Engineer: The target is a bacterial DUF2750 domain-containing protein, and the site combines a helical surface with neighbouring loops.

Target sequence: MSQSASQAAIFYRDVESSKKVWTIKDSGGFPAPKNRDGIRAMPFWSSKSRAEIIIKTVKAYKGFEPVELDLNTFYNYWLKILKSHKQLVGINWSGKKAVGYDIPPEHIINWIDKIRDTKNI

Starting nanobody, numbered sequentially: DVQLVESGGGLVQAGGSLRLSCAASGFTFSTLYAYWGRQAPGKGREWVSGIFWRDGSTAYASSVKGRFTISRDNAKNTLYLQMNNLKPEDTALYYCARTTFTGTDRYREYWGQGTQVTVSS

This is the structural model for those sequences.
Amino acid sequence: MSQSASQAAIFYRDVESSKKVWTIKDSGGFPAPKNRDGIRAMPFWSSKSRAEIIIKTVKAYKGFEPVELDLNTFYNYWLKILKSHKQLVGINWSGKKAVGYDIPPEHIINWIDKIRDTKNI
Amino acid sequence: DVQLVESGGGLVQAGGSLRLSCAASGFTFSTLYAYWGRQAPGKGREWVSGIFWRDGSTAYASSVKGRFTISRDNAKNTLYLQMNNLKPEDTALYYCARTTFTGTDRYREYWGQGTQVTVSS
Repeated sequence: MSQSASQAAIFYRDVESSKKVWTIKDSGGFPAPKNRDGIRAMPFWSSKSRAEIIIKTVKAYKGFEPVELDLNTFYNYWLKILKSHKQLVGINWSGKKAVGYDIPPEHIINWIDKIRDTKNI
Repeated sequence: DVQLVESGGGLVQAGGSLRLSCAASGFTFSTLYAYWGRQAPGKGREWVSGIFWRDGSTAYASSVKGRFTISRDNAKNTLYLQMNNLKPEDTALYYCARTTFTGTDRYREYWGQGTQVTVSS
């Protein structure tokens, strides 16, 4: 299993437990950089500390602040925007270049739909 | 330069109706998504309803579904929220927001100041 796939698995596990997701922003807004394939992805993390490590260690994100989202905001706002805008969801990006697994928002929407059927969200 | 101005709030008895408007000015770029949020005294912000600007597809928080209707008028650059069968728990400061994507790889949010809705029992 690649390191990106391991970080993706941790994302799902941690978010299911905490019902929270983290992203980052600065005065210019929430980042959605292009990946190697020229497709944009907006990054999300399964914990505040993961986002804070990126802010501290990645030059491009110096000066950003972490933003906590509850699961309903993640689902009804960001995932729907990214789906409509045909952009990817970067999950648990790590390392000095802040890269990782980028997935279609539909995959996370479907996963949340499943856990909503067993719990009220 | 960009301004969002809400109007249409006020005091209403339970069971009554109000229509909120949010007029936008100074926009030089396209809106992707617009939404209404609310904040009751001593509570956090709650996403209420959103609309994708181009295709008009909508979503609602479960607490307002069936009672509130979001819409927009592209020609007037205005967002609306029709609120029917109002309840005391709908009392809050209602604010509108717009989400845009700039050519600088950022999602940006713009917020209005809000309009007060008070529902007496």

Analyst: Every structure and binding effect here comes from computation, not experiment. Edited residues are always the binder's, and the partners they touch are the target's.

Engineer: The first mutant changes CDR3: glycine 103 to aspartate, aspartate 105 to glycine and arginine 106 to tyrosine. Gly103 has no steady partner, Asp105 bonds backbone to backbone with Ala32, and Arg106 lies along Gly28 to Pro31 and Phe64, forming a salt bridge with Asp26.

Analyst: Predicted binding is stronger, and all three edits carry forward. Tyr106 covers the same loop without the salt bridge, Gly105 keeps the backbone bond, and Asp103 grazes Arg40. A flat ring may suit this glycine-rich, aromatic surface, though no edit is isolated.

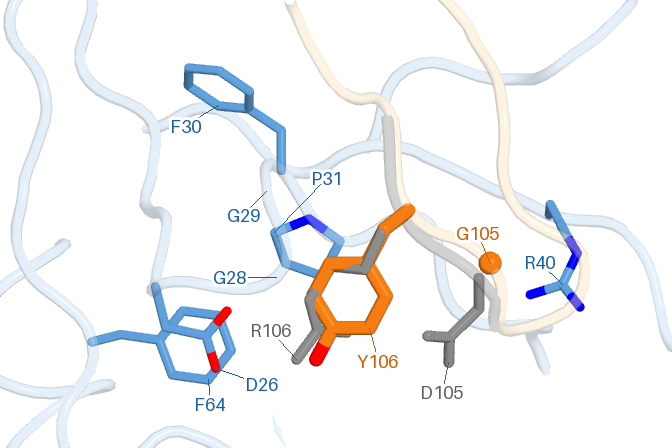
Arginine 106 to tyrosine and aspartate 105 to glycine near target Asp26 and Phe30, with old side chains gray, new ones orange and target residues blue. Dashes in these pictures mark polar contacts in a single prediction; the text counts only contacts that most of the models share.

Engineer: What about tyrosine 33 to asparagine with arginine 108 to glycine? Tyr33, in CDR1, rests against Tyr77 and Ile81; Arg108 touches Gly28.

Analyst: A large predicted loss. Asn33 hardly reaches Ile81, and Gly108 only skims Gly28. Both replacements probably leave surface uncovered.

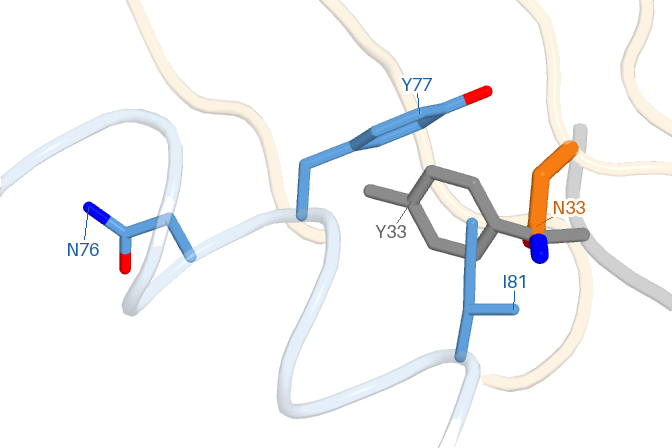
Tyrosine 33 to asparagine near target Asn76, Tyr77 and Ile81.

Engineer: And leucine 32 to tyrosine, phenylalanine 101 to glutamine and arginine 108 to histidine? Leu32 touches His85, Phe101 meets Ala32, Arg40 and His85, and Arg108 meets Gly28.

Analyst: This is a poorer predicted binder. Tyr32 loses contact and His108 makes little. Gln101 hydrogen-bonds to His85 and Gln87, which apparently cannot repay the lost packing.

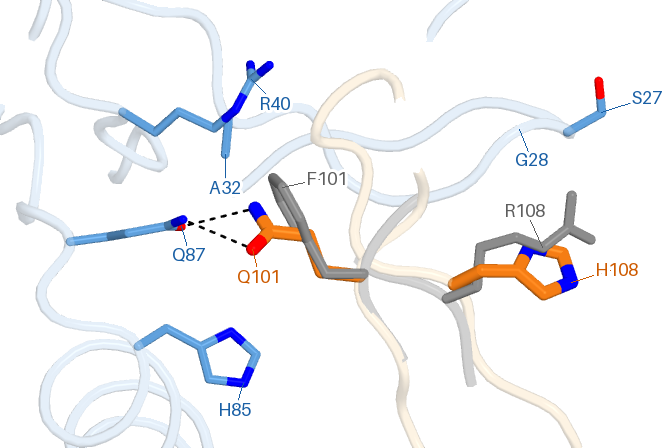
Phenylalanine 101 to glutamine and arginine 108 to histidine near target Gly28, His85 and Gln87.

Engineer: Next, tyrosine 107 to phenylalanine and glutamate 109 to serine. Tyr107 sits among Ala32, Met42, Trp78, Ile81 and Leu82, hydrogen-bonding to His85 and the Phe30 backbone. Glu109 leans on and bonds to Tyr77.

Analyst: Predicted binding is weaker. Phe107 keeps the pocket but loses the His85 bond, while Ser109 keeps its bond but loses packing. Either loss could be responsible.

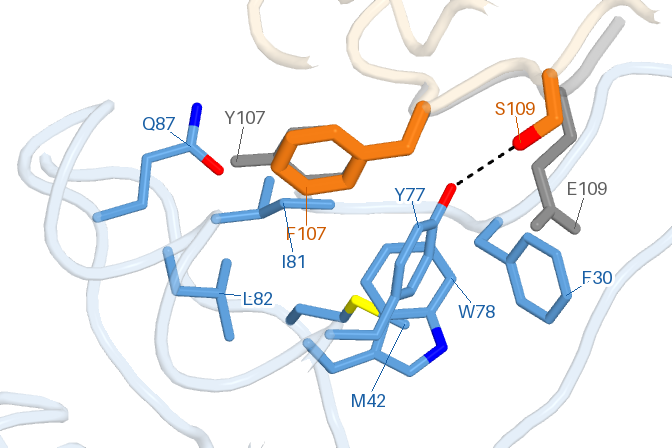
Tyrosine 107 to phenylalanine and glutamate 109 to serine near target Tyr77, Trp78 and Ile81.

Engineer: How about leucine 32 to glutamine, beside His85, and tyrosine 106 to glycine, on the Gly28 to Pro31 loop?

Analyst: It is expected to be a much weaker binder. Gln32 still touches His85, but Gly106 scarcely meets the loop, and binder Gly105 loses its backbone bond. The ring may both cover the target and steady CDR3.

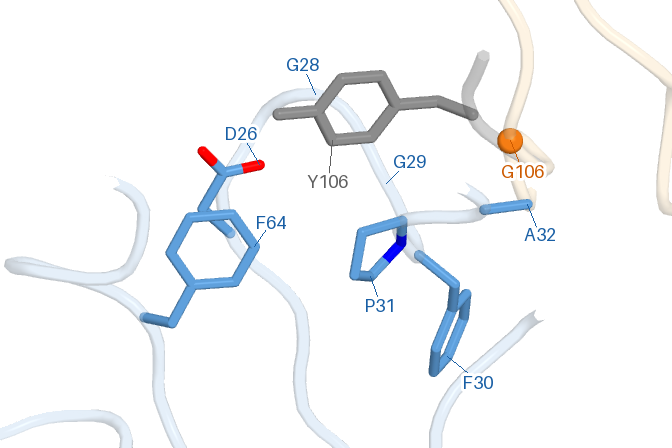
Tyrosine 106 to glycine near target Phe30, Pro31 and Phe64.

Engineer: Take leucine 32 to methionine, tyrosine 33 to tryptophan and phenylalanine 101 to leucine. Leu32 and Phe101 share His85, while Tyr33 covers Tyr77 and Ile81.

Analyst: A predicted loss. Met32 has no steady partner, Leu101 makes only glancing contact, and Trp33 shifts to Lys80 and Ile81. Binder Phe52 loses those same residues, suggesting that the larger ring displaces it.

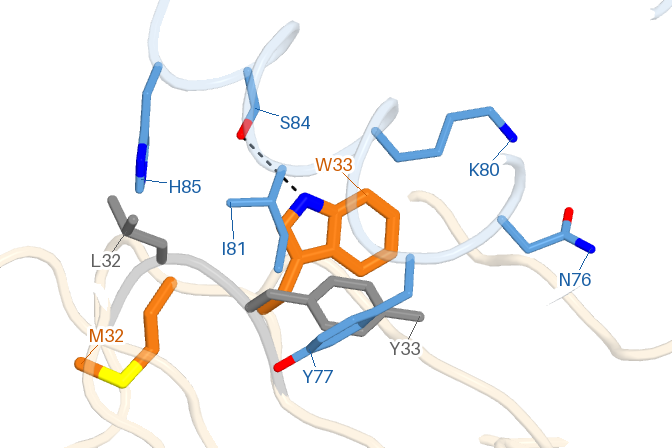
Tyrosine 33 to tryptophan and leucine 32 to methionine near target Lys80, Ile81 and His85.

Engineer: What of phenylalanine 52 to leucine and threonine 99 to valine? Phe52, in CDR2, touches Lys80, Ile81 and Ser84. Thr99 touches Ile81 and hydrogen-bonds to Tyr77.

Analyst: This is a better predicted binder and becomes the best design so far. Leu52 retains Lys80 and Ser84, Val99 nestles against Tyr77 and Ile81, and binder Tyr33, Trp47 and Ala59 pick up Asn76. Compact nonpolar side chains may let the helix seat more closely.

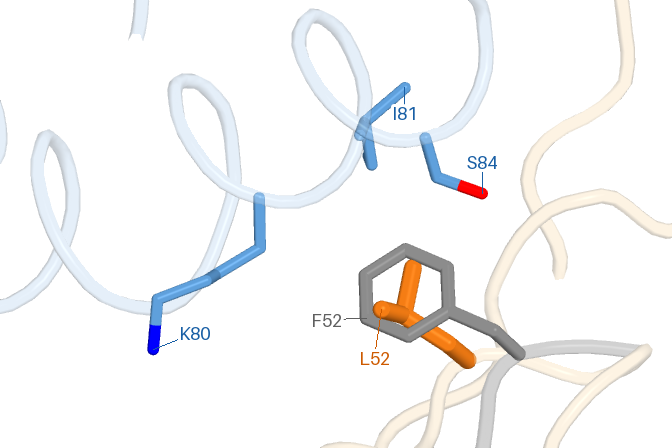
Phenylalanine 52 to leucine near target Lys80, Ile81 and Ser84.

Engineer: Then leucine 32 to glutamate with phenylalanine 101 to leucine? Both old residues touch His85, and Phe101 also meets Arg40.

Analyst: Predicted binding is much weaker. Leu101 keeps Arg40, but neither replacement holds His85. That histidine seems to favor nonpolar cover.

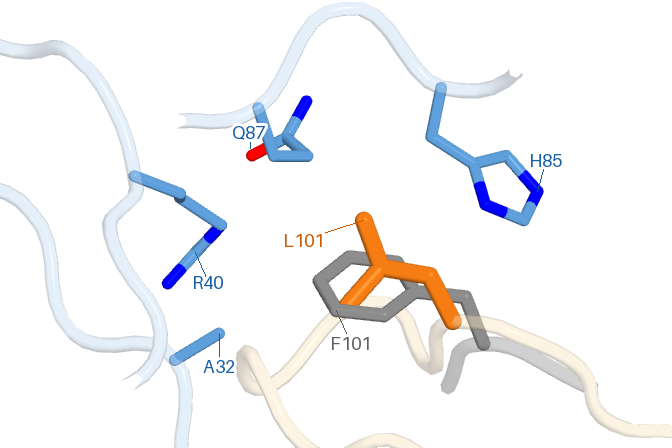
Phenylalanine 101 to leucine near target Arg40 and His85.

Engineer: And aspartate 55 to serine with aspartate 103 back to glycine? Neither aspartate has a steady target contact.

Analyst: A predicted gain, so both edits stay. The new residues have no steady partners either, although binder Ser57 gains a hydrogen bond to Lys80. Direct contacts don't explain this; reduced negative charge or altered loop shape might.

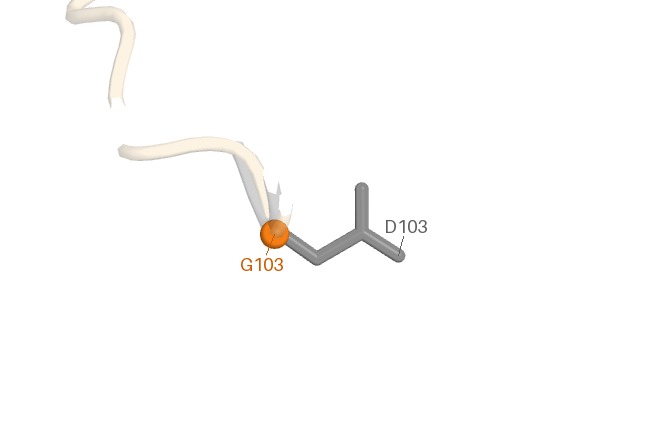
Aspartate 103 to glycine, with no target residue close enough to draw.

Engineer: Now tyrosine 35 to aspartate and threonine 58 to glutamate. Tyr35 lies against Tyr77, and Thr58 brushes Lys80.

Analyst: This is a far poorer predicted binder. Asp35 hardly reaches Tyr77, Glu58 has no steady contact, and hydrogen bonds to Asn76 and Lys80 disappear. A short, charged group probably makes a poor neighbour for the target's ring.

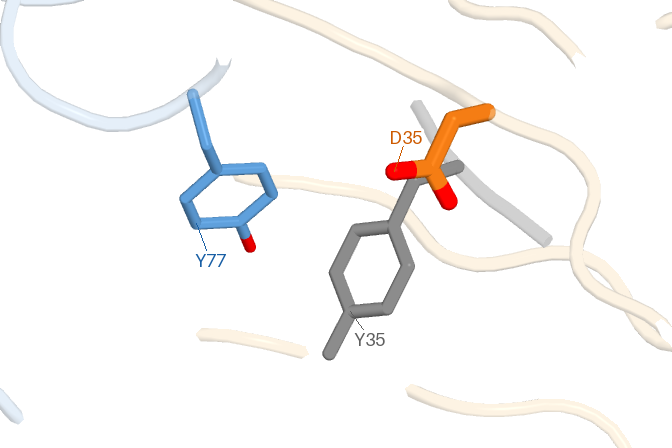
Tyrosine 35 to aspartate near target Tyr77.

Engineer: What about tyrosine 33 to asparagine with phenylalanine 101 to tyrosine? Tyr33 covers Tyr77 and Ile81 and bonds to the Asn76 backbone. Phe101 touches Ala32, Arg40 and His85.

Analyst: The predicted loss is large. Asn33 keeps only Ile81, while Tyr101 sits against His85 and bonds to Gln87. Both mutants carrying Asn33 fare badly, which points to the missing ring without isolating it.

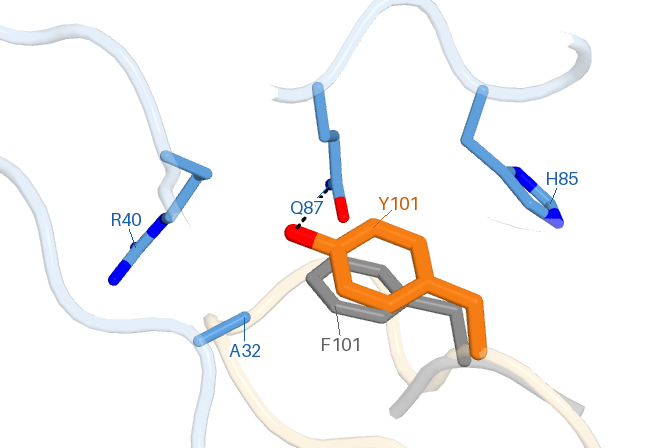
Phenylalanine 101 to tyrosine near target Arg40, His85 and Gln87.

Engineer: Consider valine 99 to leucine, glycine 105 to aspartate and tyrosine 107 to aspartate. Val99 meets Tyr77 and Ile81, Gly105 bonds to Ala32, and Tyr107 fills the pocket by Trp78.

Analyst: It is expected to be a much weaker binder. No reliable pose emerges, so there are no contacts to read. Putting a charge in that largely nonpolar pocket is a plausible cause.

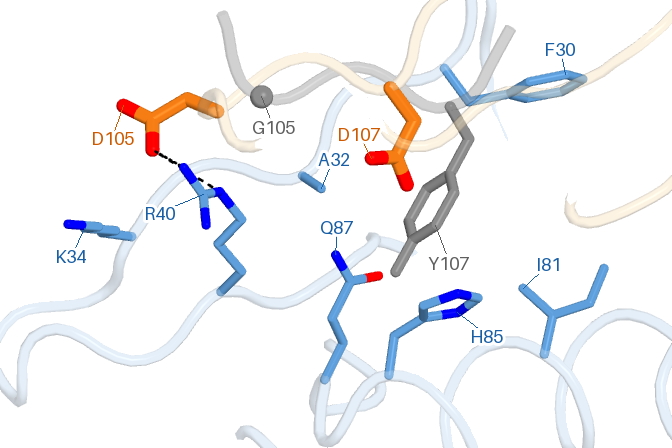
Tyrosine 107 to aspartate and glycine 105 to aspartate, with target Phe30, Ala32 and His85.

Engineer: And leucine 52 back to phenylalanine with tyrosine 106 back to arginine? Leu52 touches Lys80 and Ser84; Tyr106 covers Gly28 to Pro31 and Phe64.

Analyst: Predicted binding is far weaker. Arg106 regains the Asp26 salt bridge and Phe52 regains Ile81, but hydrogen bonds to Asn76 and Lys80 vanish. The restored contacts may come at the cost of fit along the helix.

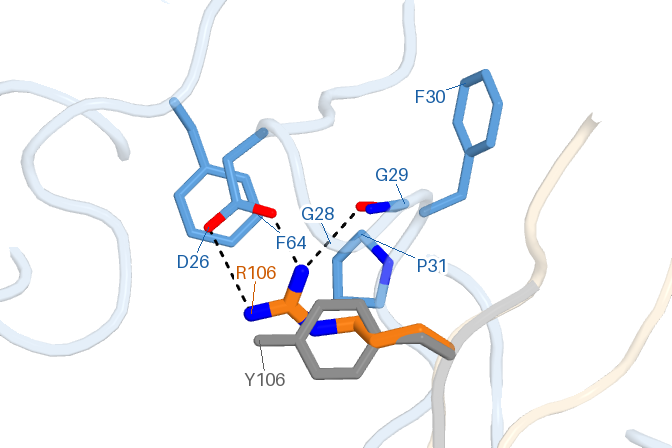
Tyrosine 106 to arginine near target Asp26, Phe30 and Phe64.

Engineer: How about tyrosine 35 to phenylalanine, against Tyr77, and leucine 52 to aspartate, against Lys80 and Ser84?

Analyst: A large predicted loss. Phe35 keeps Tyr77, whereas Asp52 trades its packing for a hydrogen bond to Ser84, and binder Ser57 releases Lys80. That makes the aspartate the likelier cause.

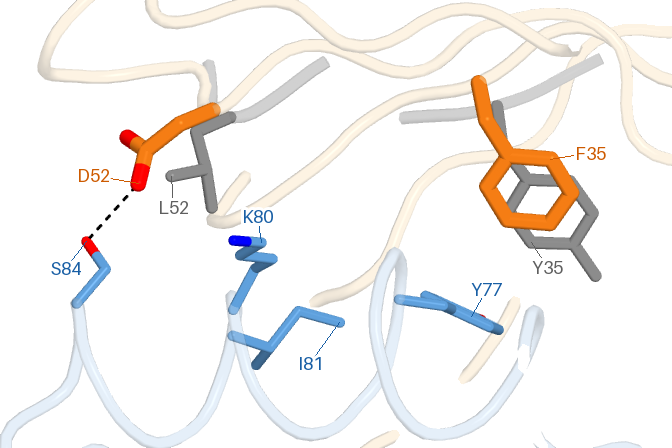
Leucine 52 to aspartate and tyrosine 35 to phenylalanine near target Tyr77, Lys80 and Ser84.

Engineer: Next, leucine 32 to threonine and alanine 59 to leucine. Leu32 touches His85, and Ala59, in CDR2, touches Asn76.

Analyst: This mutant is a poorer predicted binder. Thr32 keeps His85 and adds a hydrogen bond, but Leu59 moves onto Lys80, which loses its bond to binder Ser57. The extra bulk may intrude there.

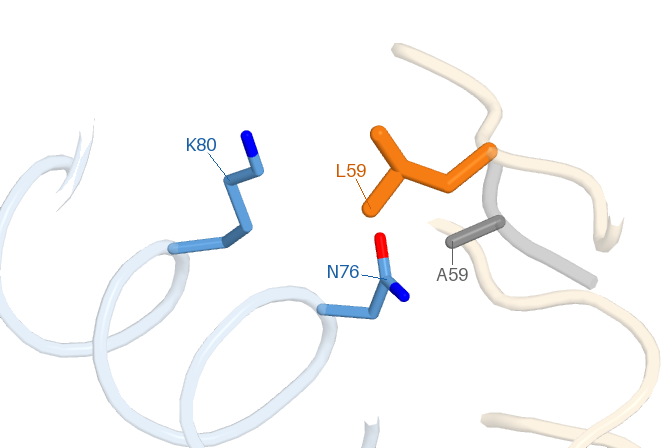
Alanine 59 to leucine near target Asn76 and Lys80.

Engineer: What of alanine 59 to arginine, beside Asn76, with phenylalanine 101 to tyrosine, beside Ala32, Arg40 and His85?

Analyst: Predicted binding is weaker. Arg59 hydrogen-bonds to Asn76 and Tyr101 to Arg40, but Arg59 also approaches the target's Lys80 and Arg116. Its bulk and charge repulsion may outweigh the new bonds.

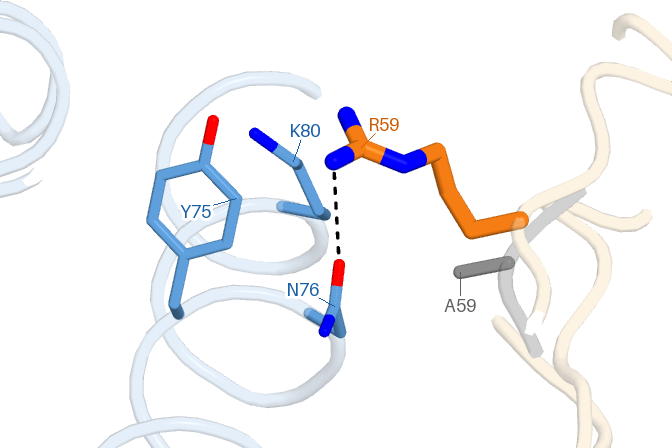
Alanine 59 to arginine near target Tyr75, Asn76 and Lys80.

Engineer: Take leucine 52 to phenylalanine, arginine 54 to lysine and valine 99 to threonine. Leu52 meets Lys80 and Ser84, Arg54 has no steady partner, and Val99 meets Tyr77 and Ile81.

Analyst: A predicted loss. Phe52 adds Ile81, Thr99 bonds to Tyr77 and Lys54 stays free, but binder Ser57 and Ala59 lose their partners. Again, the leucine and valine pair appears to seat the helix better.

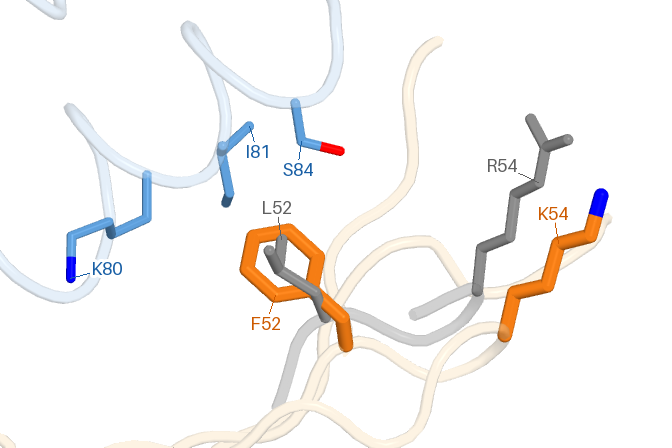
Leucine 52 to phenylalanine and arginine 54 to lysine, with target Lys80, Ile81 and Ser84.

Engineer: And serine 57 to tyrosine with tyrosine 107 to threonine? Ser57 bonds to Lys80, and Tyr107 occupies the pocket by Met42 and Trp78.

Analyst: It is expected to be a far weaker binder, and its placement is uncertain. Threonine is probably too small for the pocket, though Tyr57 could also interfere.

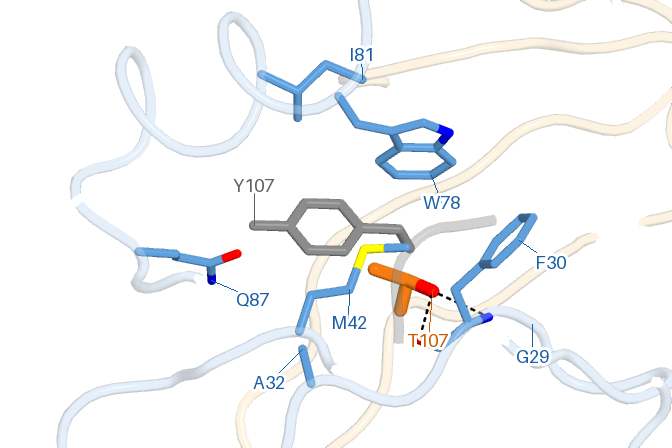
Tyrosine 107 to threonine, with target Met42, Trp78 and Ile81.

Engineer: Which design is best overall?

Analyst: The one carrying phenylalanine 52 to leucine, aspartate 55 to serine, threonine 99 to valine, aspartate 105 to glycine and arginine 106 to tyrosine. It is a far better predicted binder than the start, with a confidently modelled interface.

Final sequence: DVQLVESGGGLVQAGGSLRLSCAASGFTFSTLYAYWGRQAPGKGREWVSGILWRSGSTAYASSVKGRFTISRDNAKNTLYLQMNNLKPEDTALYYCARVTFTGTGYYREYWGQGTQVTVSS

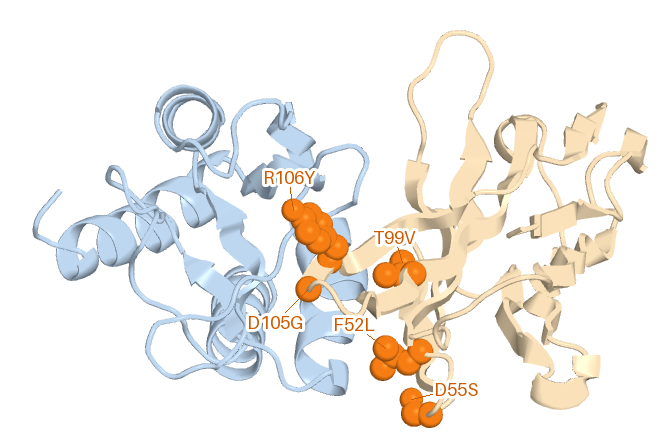
The whole final complex, target pale blue and binder pale orange, with side chains that differ from the start as orange spheres.

Engineer: So what does this target want from a binder?

Analyst: The edits came in groups, so individual preferences are inferred. In CDR3, the predictions favor Tyr107 filling the nonpolar pocket and bonding to target His85, Tyr106 covering the glycine-rich loop, and backbone bonds to target Phe30 and Ala32. Binder Leu32 and Phe101 give His85 nonpolar cover.

Along the target's helix, they favor aromatic Tyr33 and Tyr35, compact nonpolar Leu52 and Val99, small Ser57 and Ala59, and Glu109 bonding to target Tyr77. They disfavor shrinking the contact rings, placing aspartate at binder positions 35, 52 or 107, and adding bulk or positive charge at 59. New hydrogen bonds or salt bridges are not expected to make up for disrupted packing here.